Single replacements in a nanobody against an OmpR/PhoB-type domain-containing protein

The target is an OmpR/PhoB-type domain-containing protein from Rhodanobacteraceae.

Target sequence: MPRSELDEHWFYQCDDIIVDPHAHRLERAGRDRPLEPKAYAVLLTLLEQAGDVVDKTTLLDTAWGHRHVTPGVLAHAISQLRQALGDSALHPRYIATVHTIGYRFIGKVHRRPRFAPAWLRAPGDALIRP

Starting nanobody (VHH), numbered sequentially along the chain: QVQLQESGGGLVQAGGSLRLSCTTSGFTSDVATDSWFRQAPGEEREFVGAIKAVLGDTDYADSVKGRFTISRDNAKNTFYLQMNSLKTEDTAVYYCAKKVPRKQIGPIKPKYYWGQGTQVTVSS

Structure prediction before any mutation:
Amino acid sequence: MPRSELDEHWFYQCDDIIVDPHAHRLERAGRDRPLEPKAYAVLLTLLEQAGDVVDKTTLLDTAWGHRHVTPGVLAHAISQLRQALGDSALHPRYIATVHTIGYRFIGKVHRRPRFAPAWLRAPGDALIRP
Amino acid sequence: QVQLQESGGGLVQAGGSLRLSCTTSGFTSDVATDSWFRQAPGEEREFVGAIKAVLGDTDYADSVKGRFTISRDNAKNTFYLQMNSLKTEDTAVYYCAKKVPRKQIGPIKPKYYWGQGTQVTVSS
């Protein structure tokens, strides 16, 4: 894949969940689901590493960095994510807690390219191909 | 293969300005942290500053706050260090780095990838 604007236009899809890293938005069932910025950063990290456990320190570093934060901010962010995803801590469909270690995204995630740049798309229902 | 390459180093008078660039390739992470470090002769490599990919928030070493600014241009796969009000103690080899979450043994942990370095010399 070339190093171009096209490489930066990927989005994640899991069931009816859409996450666009470029737009910093979460949609579920076709509706925008607002998230605090730090919760969004946690979600992106989990989606990028779907299927693998991401430890608490890595999630804290990625979202909060060198700021003075406690582990409670991560638990709050995870709670917000579960609510937005329609998920449950006890019966997770998307975010599993790996006790003492961290969290894992357990839904099946597809990383999808955006369709052709706007200059290739016609108005209406169909993508025009050369 | 991931690559990072610094450019823009050189000789500058104290009080002057210089902009370093770090061009990257092969990275696919949307949650990377783009960083600058520096190393003067006989010294340990020290943190200069960082910018996070997701929210764009920045962090700087106390010694450079207010004088240095990190920015990025995702379309060009490049991030920058703008250095203003340069002092002779800023003389060092400057390294760009990208920190990404990576699988190693055990859970996902951060990993740094480093450029080759570019010399900045500040003359009095």

All structures and effects on binding described here are computed predictions, not laboratory measurements.

The first candidate carries D30→I in the binder's CDR1, where the aspartate hydrogen-bonds through its backbone to target E48 and holds its negative charge near that glutamate. The replacement improves predicted affinity, and this design becomes the incumbent, the basis for subsequent candidates. I30 keeps the backbone bond and rests against target W10, Y12, P21 and L44. Relief of charge repulsion, added nonpolar contact or both could account for the gain.

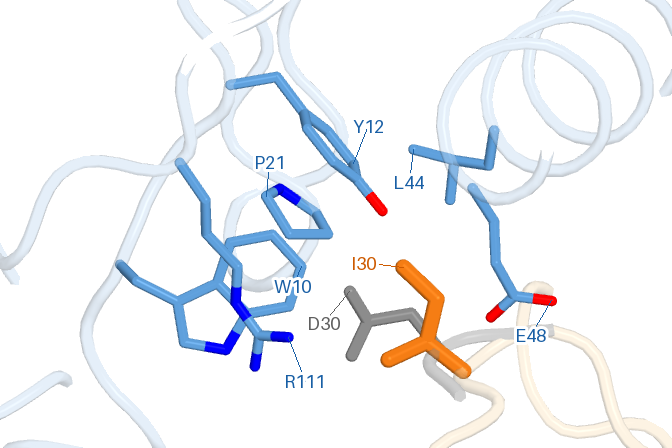
D30→I, with the old side chain in gray, the new one in orange, and target W10, Y12, P21, L44, E48 and R111 in blue. In every panel, a dashed line is a polar contact in that particular model; the text counts only contacts that most of the models share.

In CDR3, I108→L alters a residue that lies against target Q49, D52, V53 and V54 and makes backbone hydrogen bonds to V53 and T58. This candidate loses on predicted binding, so I108 stays. Leucine keeps the hydrogen bonds but no longer packs against the valines, suggesting that isoleucine's branching pattern fits this surface better.

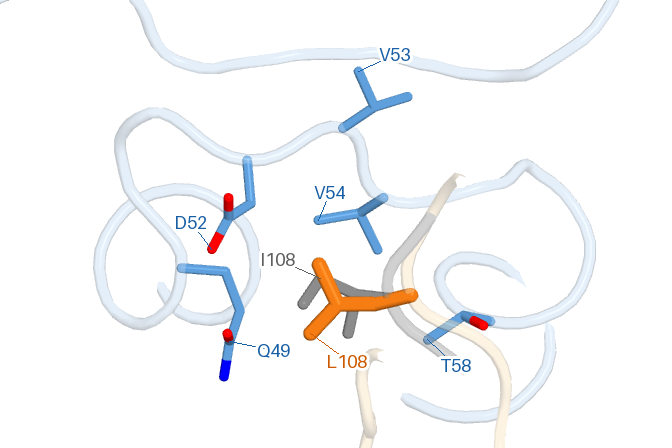
I108→L beside target Q49, D52, V53, V54 and T58.

L55→F puts an aromatic ring in CDR2, where leucine contacts target P37 and K38. With the replacement, modelled binding holds about steady, and the incumbent is kept. F55 meets target H24, P37 and Y40, apparently trading the K38 contact for others of similar value.

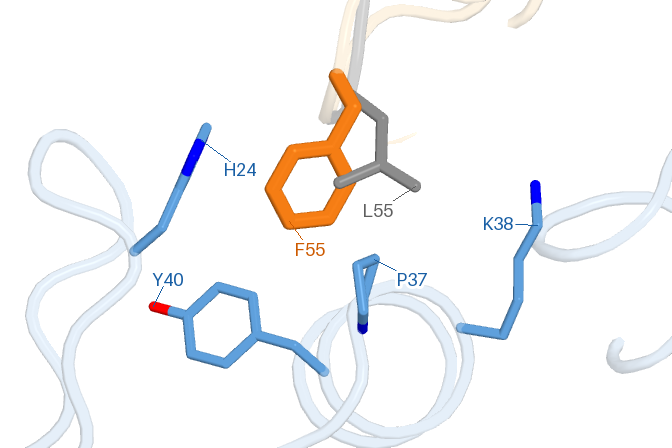
L55→F beside target H24, P37, K38 and Y40.

I30→V shortens the binder side chain that touches target W10, Y12, P21 and L44. According to the prediction, the binder holds the target about as well as before, and I30 is retained. Valine keeps the backbone bond to target E48 but loses the packing, and binder F47 loses contact with target H66. The earlier gain at position 30 therefore probably owes more to removing the aspartate than to adding isoleucine's contacts.

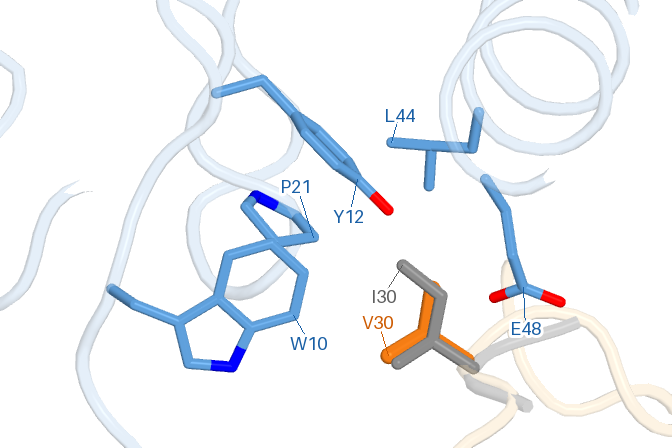
I30→V beside target W10, Y12, P21, L44 and E48.

K109→Q removes a positive charge from CDR3. The lysine forms a salt bridge with target D55 in the starting model, but only grazes D55 and T58 in the incumbent. Predicted affinity stays near that of the incumbent, which remains in place. Q109 hydrogen-bonds to target D55, without evident benefit.

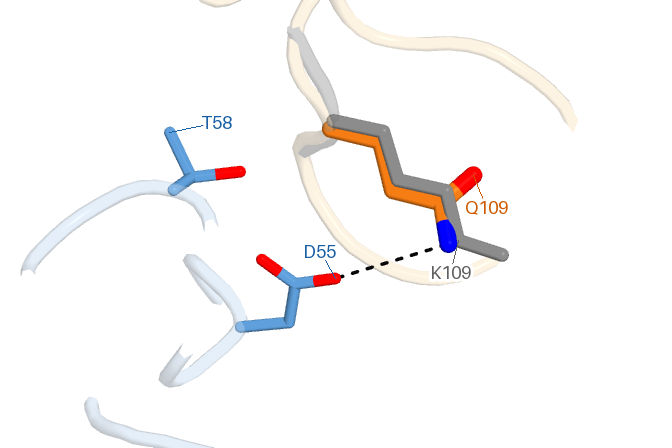
K109→Q beside target D55 and T58.

K109→S gives the same binder position, loosely in touch with target D55 and T58, a small polar side chain. The computed hold is neither clearly tighter nor looser, and K109 stays. Serine also only brushes those residues, while binder P110 gains contact with target T57. Together with the glutamine result, this suggests that position 109 needs neither length nor charge.

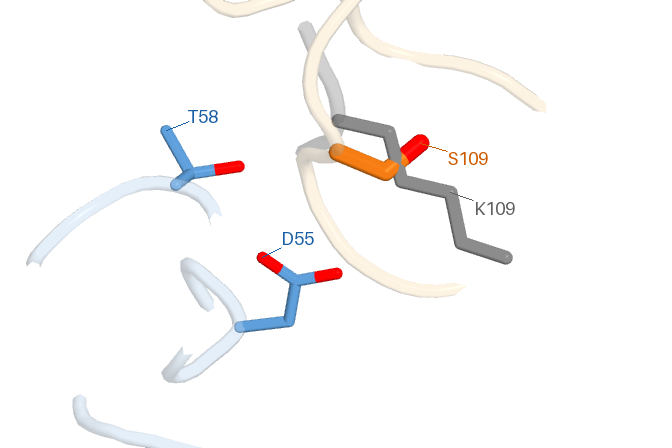
K109→S beside target D55 and T58.

D59→S changes a CDR2 aspartate that hydrogen-bonds to target H66 in the starting model but has only marginal contact with it in the incumbent. The replacement leaves predicted affinity essentially as it is and is not adopted. Serine's contact with H66 is similarly faint, and binder I30 loses its packing against target Y12. The carboxylate at position 59 appears to contribute little.

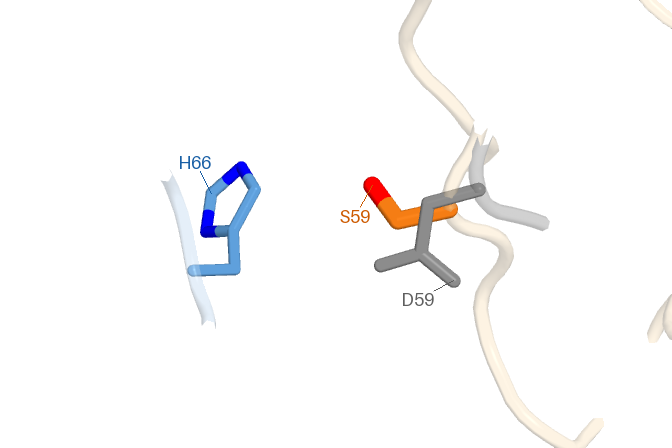
D59→S beside target H66.

P110→Q replaces a CDR3 proline that rests on target T58. The candidate wins by a large margin in predicted binding and becomes the incumbent, now carrying I30 and Q110. The glutamine packs against target T58 and D61, makes a backbone hydrogen bond to T58 and hydrogen-bonds to D61. Proline has neither a backbone NH nor a polar side chain, so the gain plausibly comes from supplying groups that can pair with this polar stretch of helix.

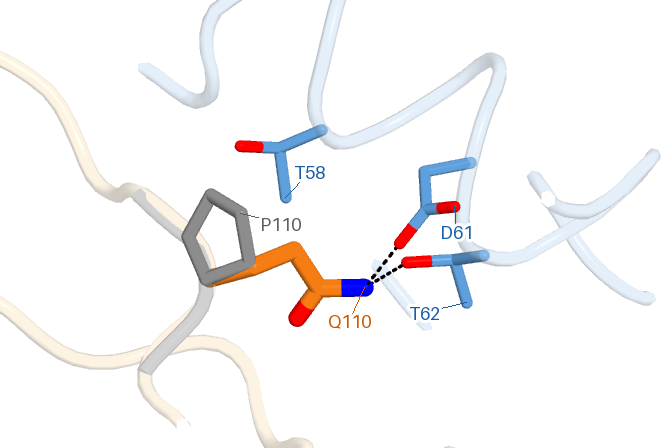
P110→Q beside target T58, D61 and T62.

V31→L lengthens a CDR1 side chain seated against L44 and T45 on a target helix. With leucine here, modelled binding is far looser, and V31 is kept. L31 still touches both residues and also reaches target E48, but packing is lost elsewhere: binder I30 with target Y12, binder K52 with target T62, and binder P101 with target Q49. The larger side chain may shift the binder enough to disturb all three CDRs.

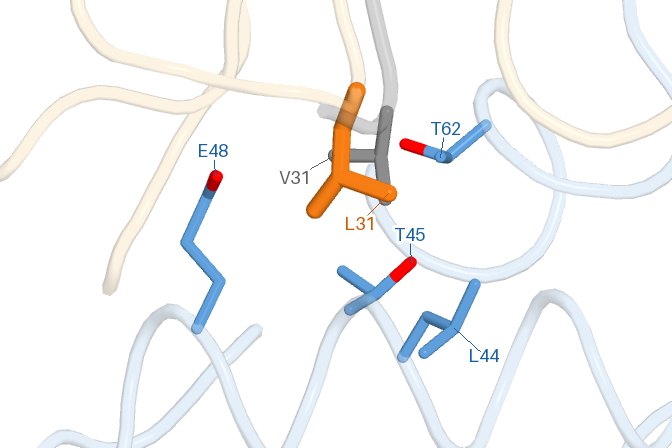
V31→L beside target L44, T45, E48 and T62.

G26→H adds a side chain at a CDR1 position with no consistent target contact. The prediction makes the binder no better or worse at holding the target, and the incumbent stands. Histidine likewise finds no lasting partner, which may explain the tolerance. Binder I30, K52 and P101 lose packing against target P21, T62 and Q49, respectively. The latter two losses also accompany V31→L, so they are unlikely to explain that candidate's decline alone.

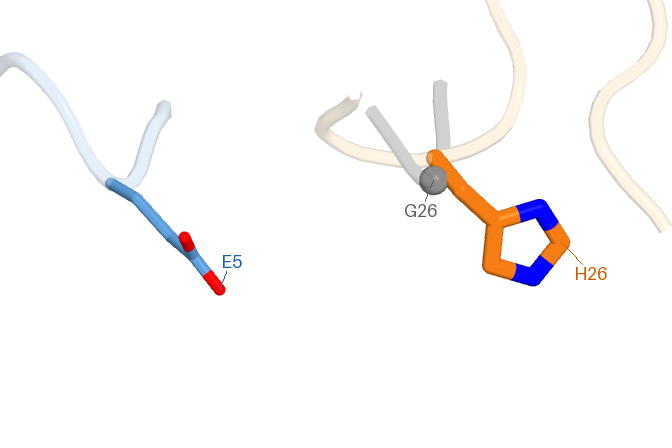
G26→H, shown with target E5.

D57→N neutralizes a CDR2 aspartate that forms a salt bridge with target K38. Expected affinity is roughly retained, and D57 stays. Asparagine makes only glancing contact with the lysine. The salt bridge seems to add little net stability, as can happen when water competes for the charged groups.

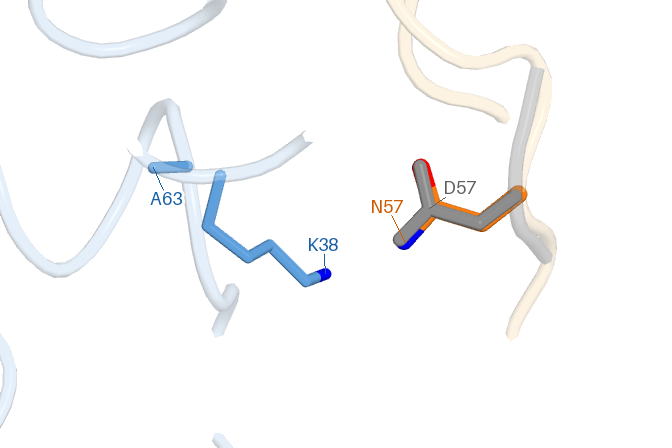
D57→N beside target K38 and A63.

K52→D reverses the charge of a CDR2 lysine that hydrogen-bonds to the backbone of target D61 and T62 and lies against T62 and A63. The effect is a looser predicted hold, so the lysine is kept. The aspartate scarcely reaches T62 and A63, and binder P101 loses contact with target Q49. A long, positive side chain probably suits the backbone carbonyls near the end of this helix, to which a short carboxylate cannot donate hydrogen bonds.

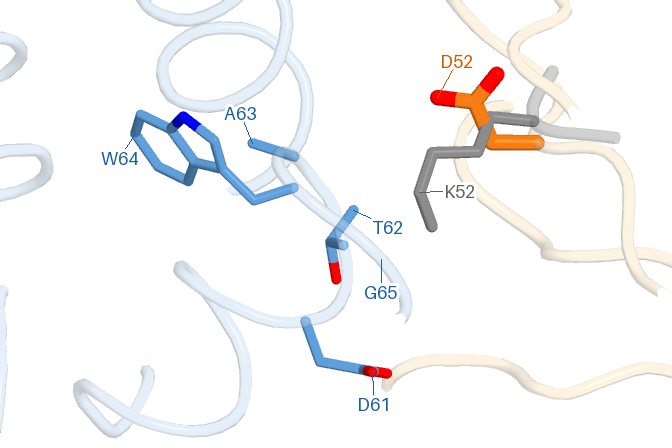
K52→D beside target D61, T62, A63, W64 and G65.

K99→N substitutes a shorter, neutral residue for the CDR3 lysine that forms a salt bridge with target D61. This weakens predicted affinity, and the incumbent is unchanged. N99 has no stable target contact, and the hydrogen bond from binder Q110 to D61 also disappears. The lysine may both complement the target's charge and help position D61 for the glutamine.

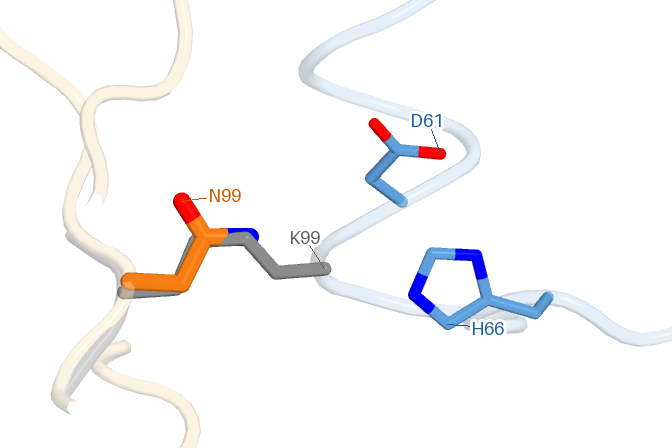
K99→N beside target D61 and H66.

I108→L is next applied to the incumbent containing Q110. Here the isoleucine contacts target Q49, D52, V53 and V54, pairs backbone to backbone with V53 and D55, and makes a backbone hydrogen bond to T58. The candidate loses heavily on predicted binding and is set aside. Leucine keeps the Q49 and V54 packing and the T58 bond but loses the rest, and binder Q110 loses its own backbone bond to T58. Isoleucine's shape likely holds this part of CDR3 in register with the target backbone.

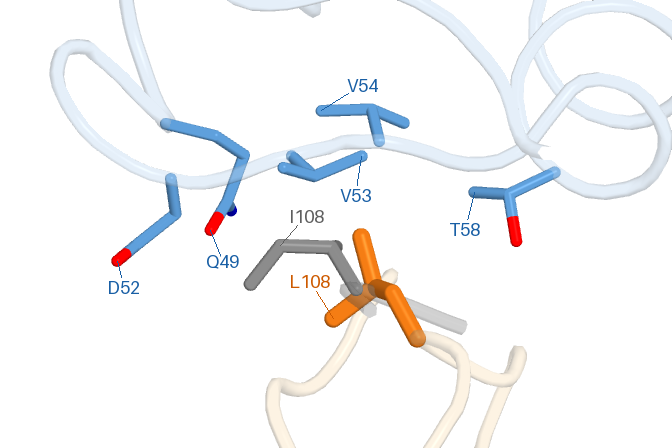
I108→L in the Q110 background, beside target Q49, D52, V53, V54 and T58.

P107→V changes the adjacent CDR3 proline, which sits against target V53, D55 and I101. With valine introduced, modelled binding is tighter, and the candidate becomes the incumbent. V107 still packs against D55 and I101 but no longer against V53, so the contacts do not explain the improvement. Release of proline's backbone constraint is one possibility.

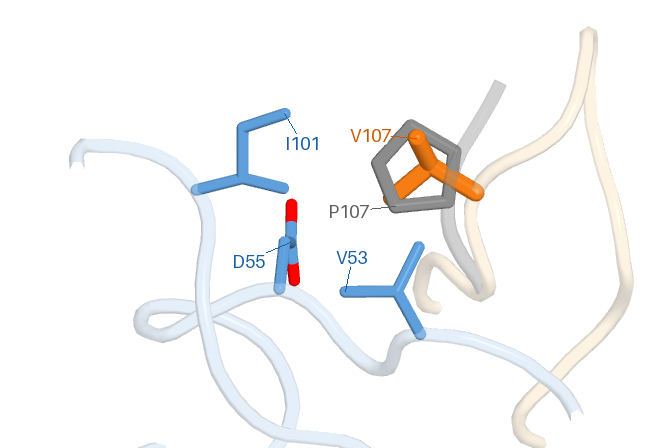
P107→V beside target V53, D55 and I101.

V31→W places a bulky aromatic residue where the binder's valine meets target L44 and T45. According to the prediction, the binder becomes far worse at holding the target, and V31 remains. Tryptophan contacts target L44 and E48 and hydrogen-bonds to E48. However, binder S29 and I30 lose their hydrogen bonds to E48, I30 leaves target Y12, and binder K52 comes near the like charge of target K38. As with leucine, the site appears too confined for the added bulk.

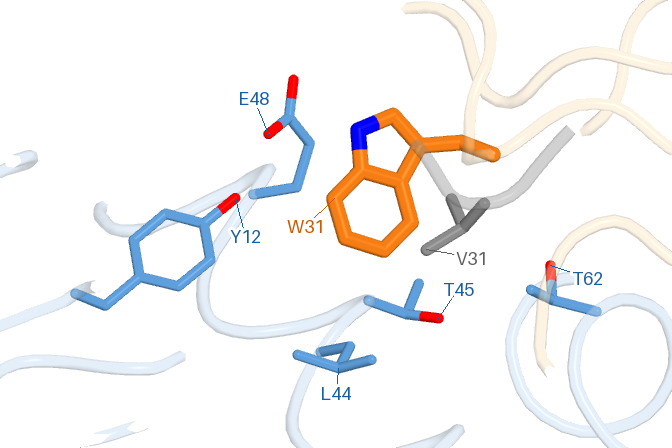
V31→W beside target Y12, L44, T45, E48 and T62.

The best design of the series combines D30→I, P107→V and P110→Q. It is predicted to bind far better than the starting nanobody, and its interface is modelled with confidence.

Final sequence: QVQLQESGGGLVQAGGSLRLSCTTSGFTSIVATDSWFRQAPGEEREFVGAIKAVLGDTDYADSVKGRFTISRDNAKNTFYLQMNSLKTEDTAVYYCAKKVPRKQIGVIKQKYYWGQGTQVTVSS

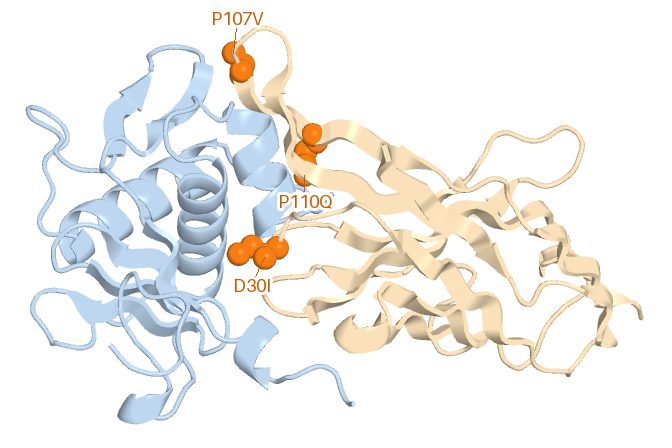
The final complex, with the target in pale blue, the binder in pale orange and the side chains that differ from the start as orange spheres.

The predictions favor a binder whose CDR3 fits closely along the target from Q49 to D61. This calls for isoleucine at binder position 108 to support packing and backbone pairing, with lysine at 99 and glutamine at 110 to engage target D61. Valine is preferred to proline at 107. In CDR2, lysine at 52 supplies a long, positive donor for the target backbone. In CDR1, position 30 suits an uncharged residue such as isoleucine or valine, and position 31 a compact valine against target L44 and T45. Binder S29, V54, P101 and K103 also make contacts, but their importance is untested, while positions 26, 55, 57, 59 and 109 tolerate the replacements examined.

The models disfavor aspartate at binder positions 30 and 52, loss of the lysine at 99, leucine at 108, proline at 110 and larger side chains at 31, even when that added bulk makes new contacts of its own.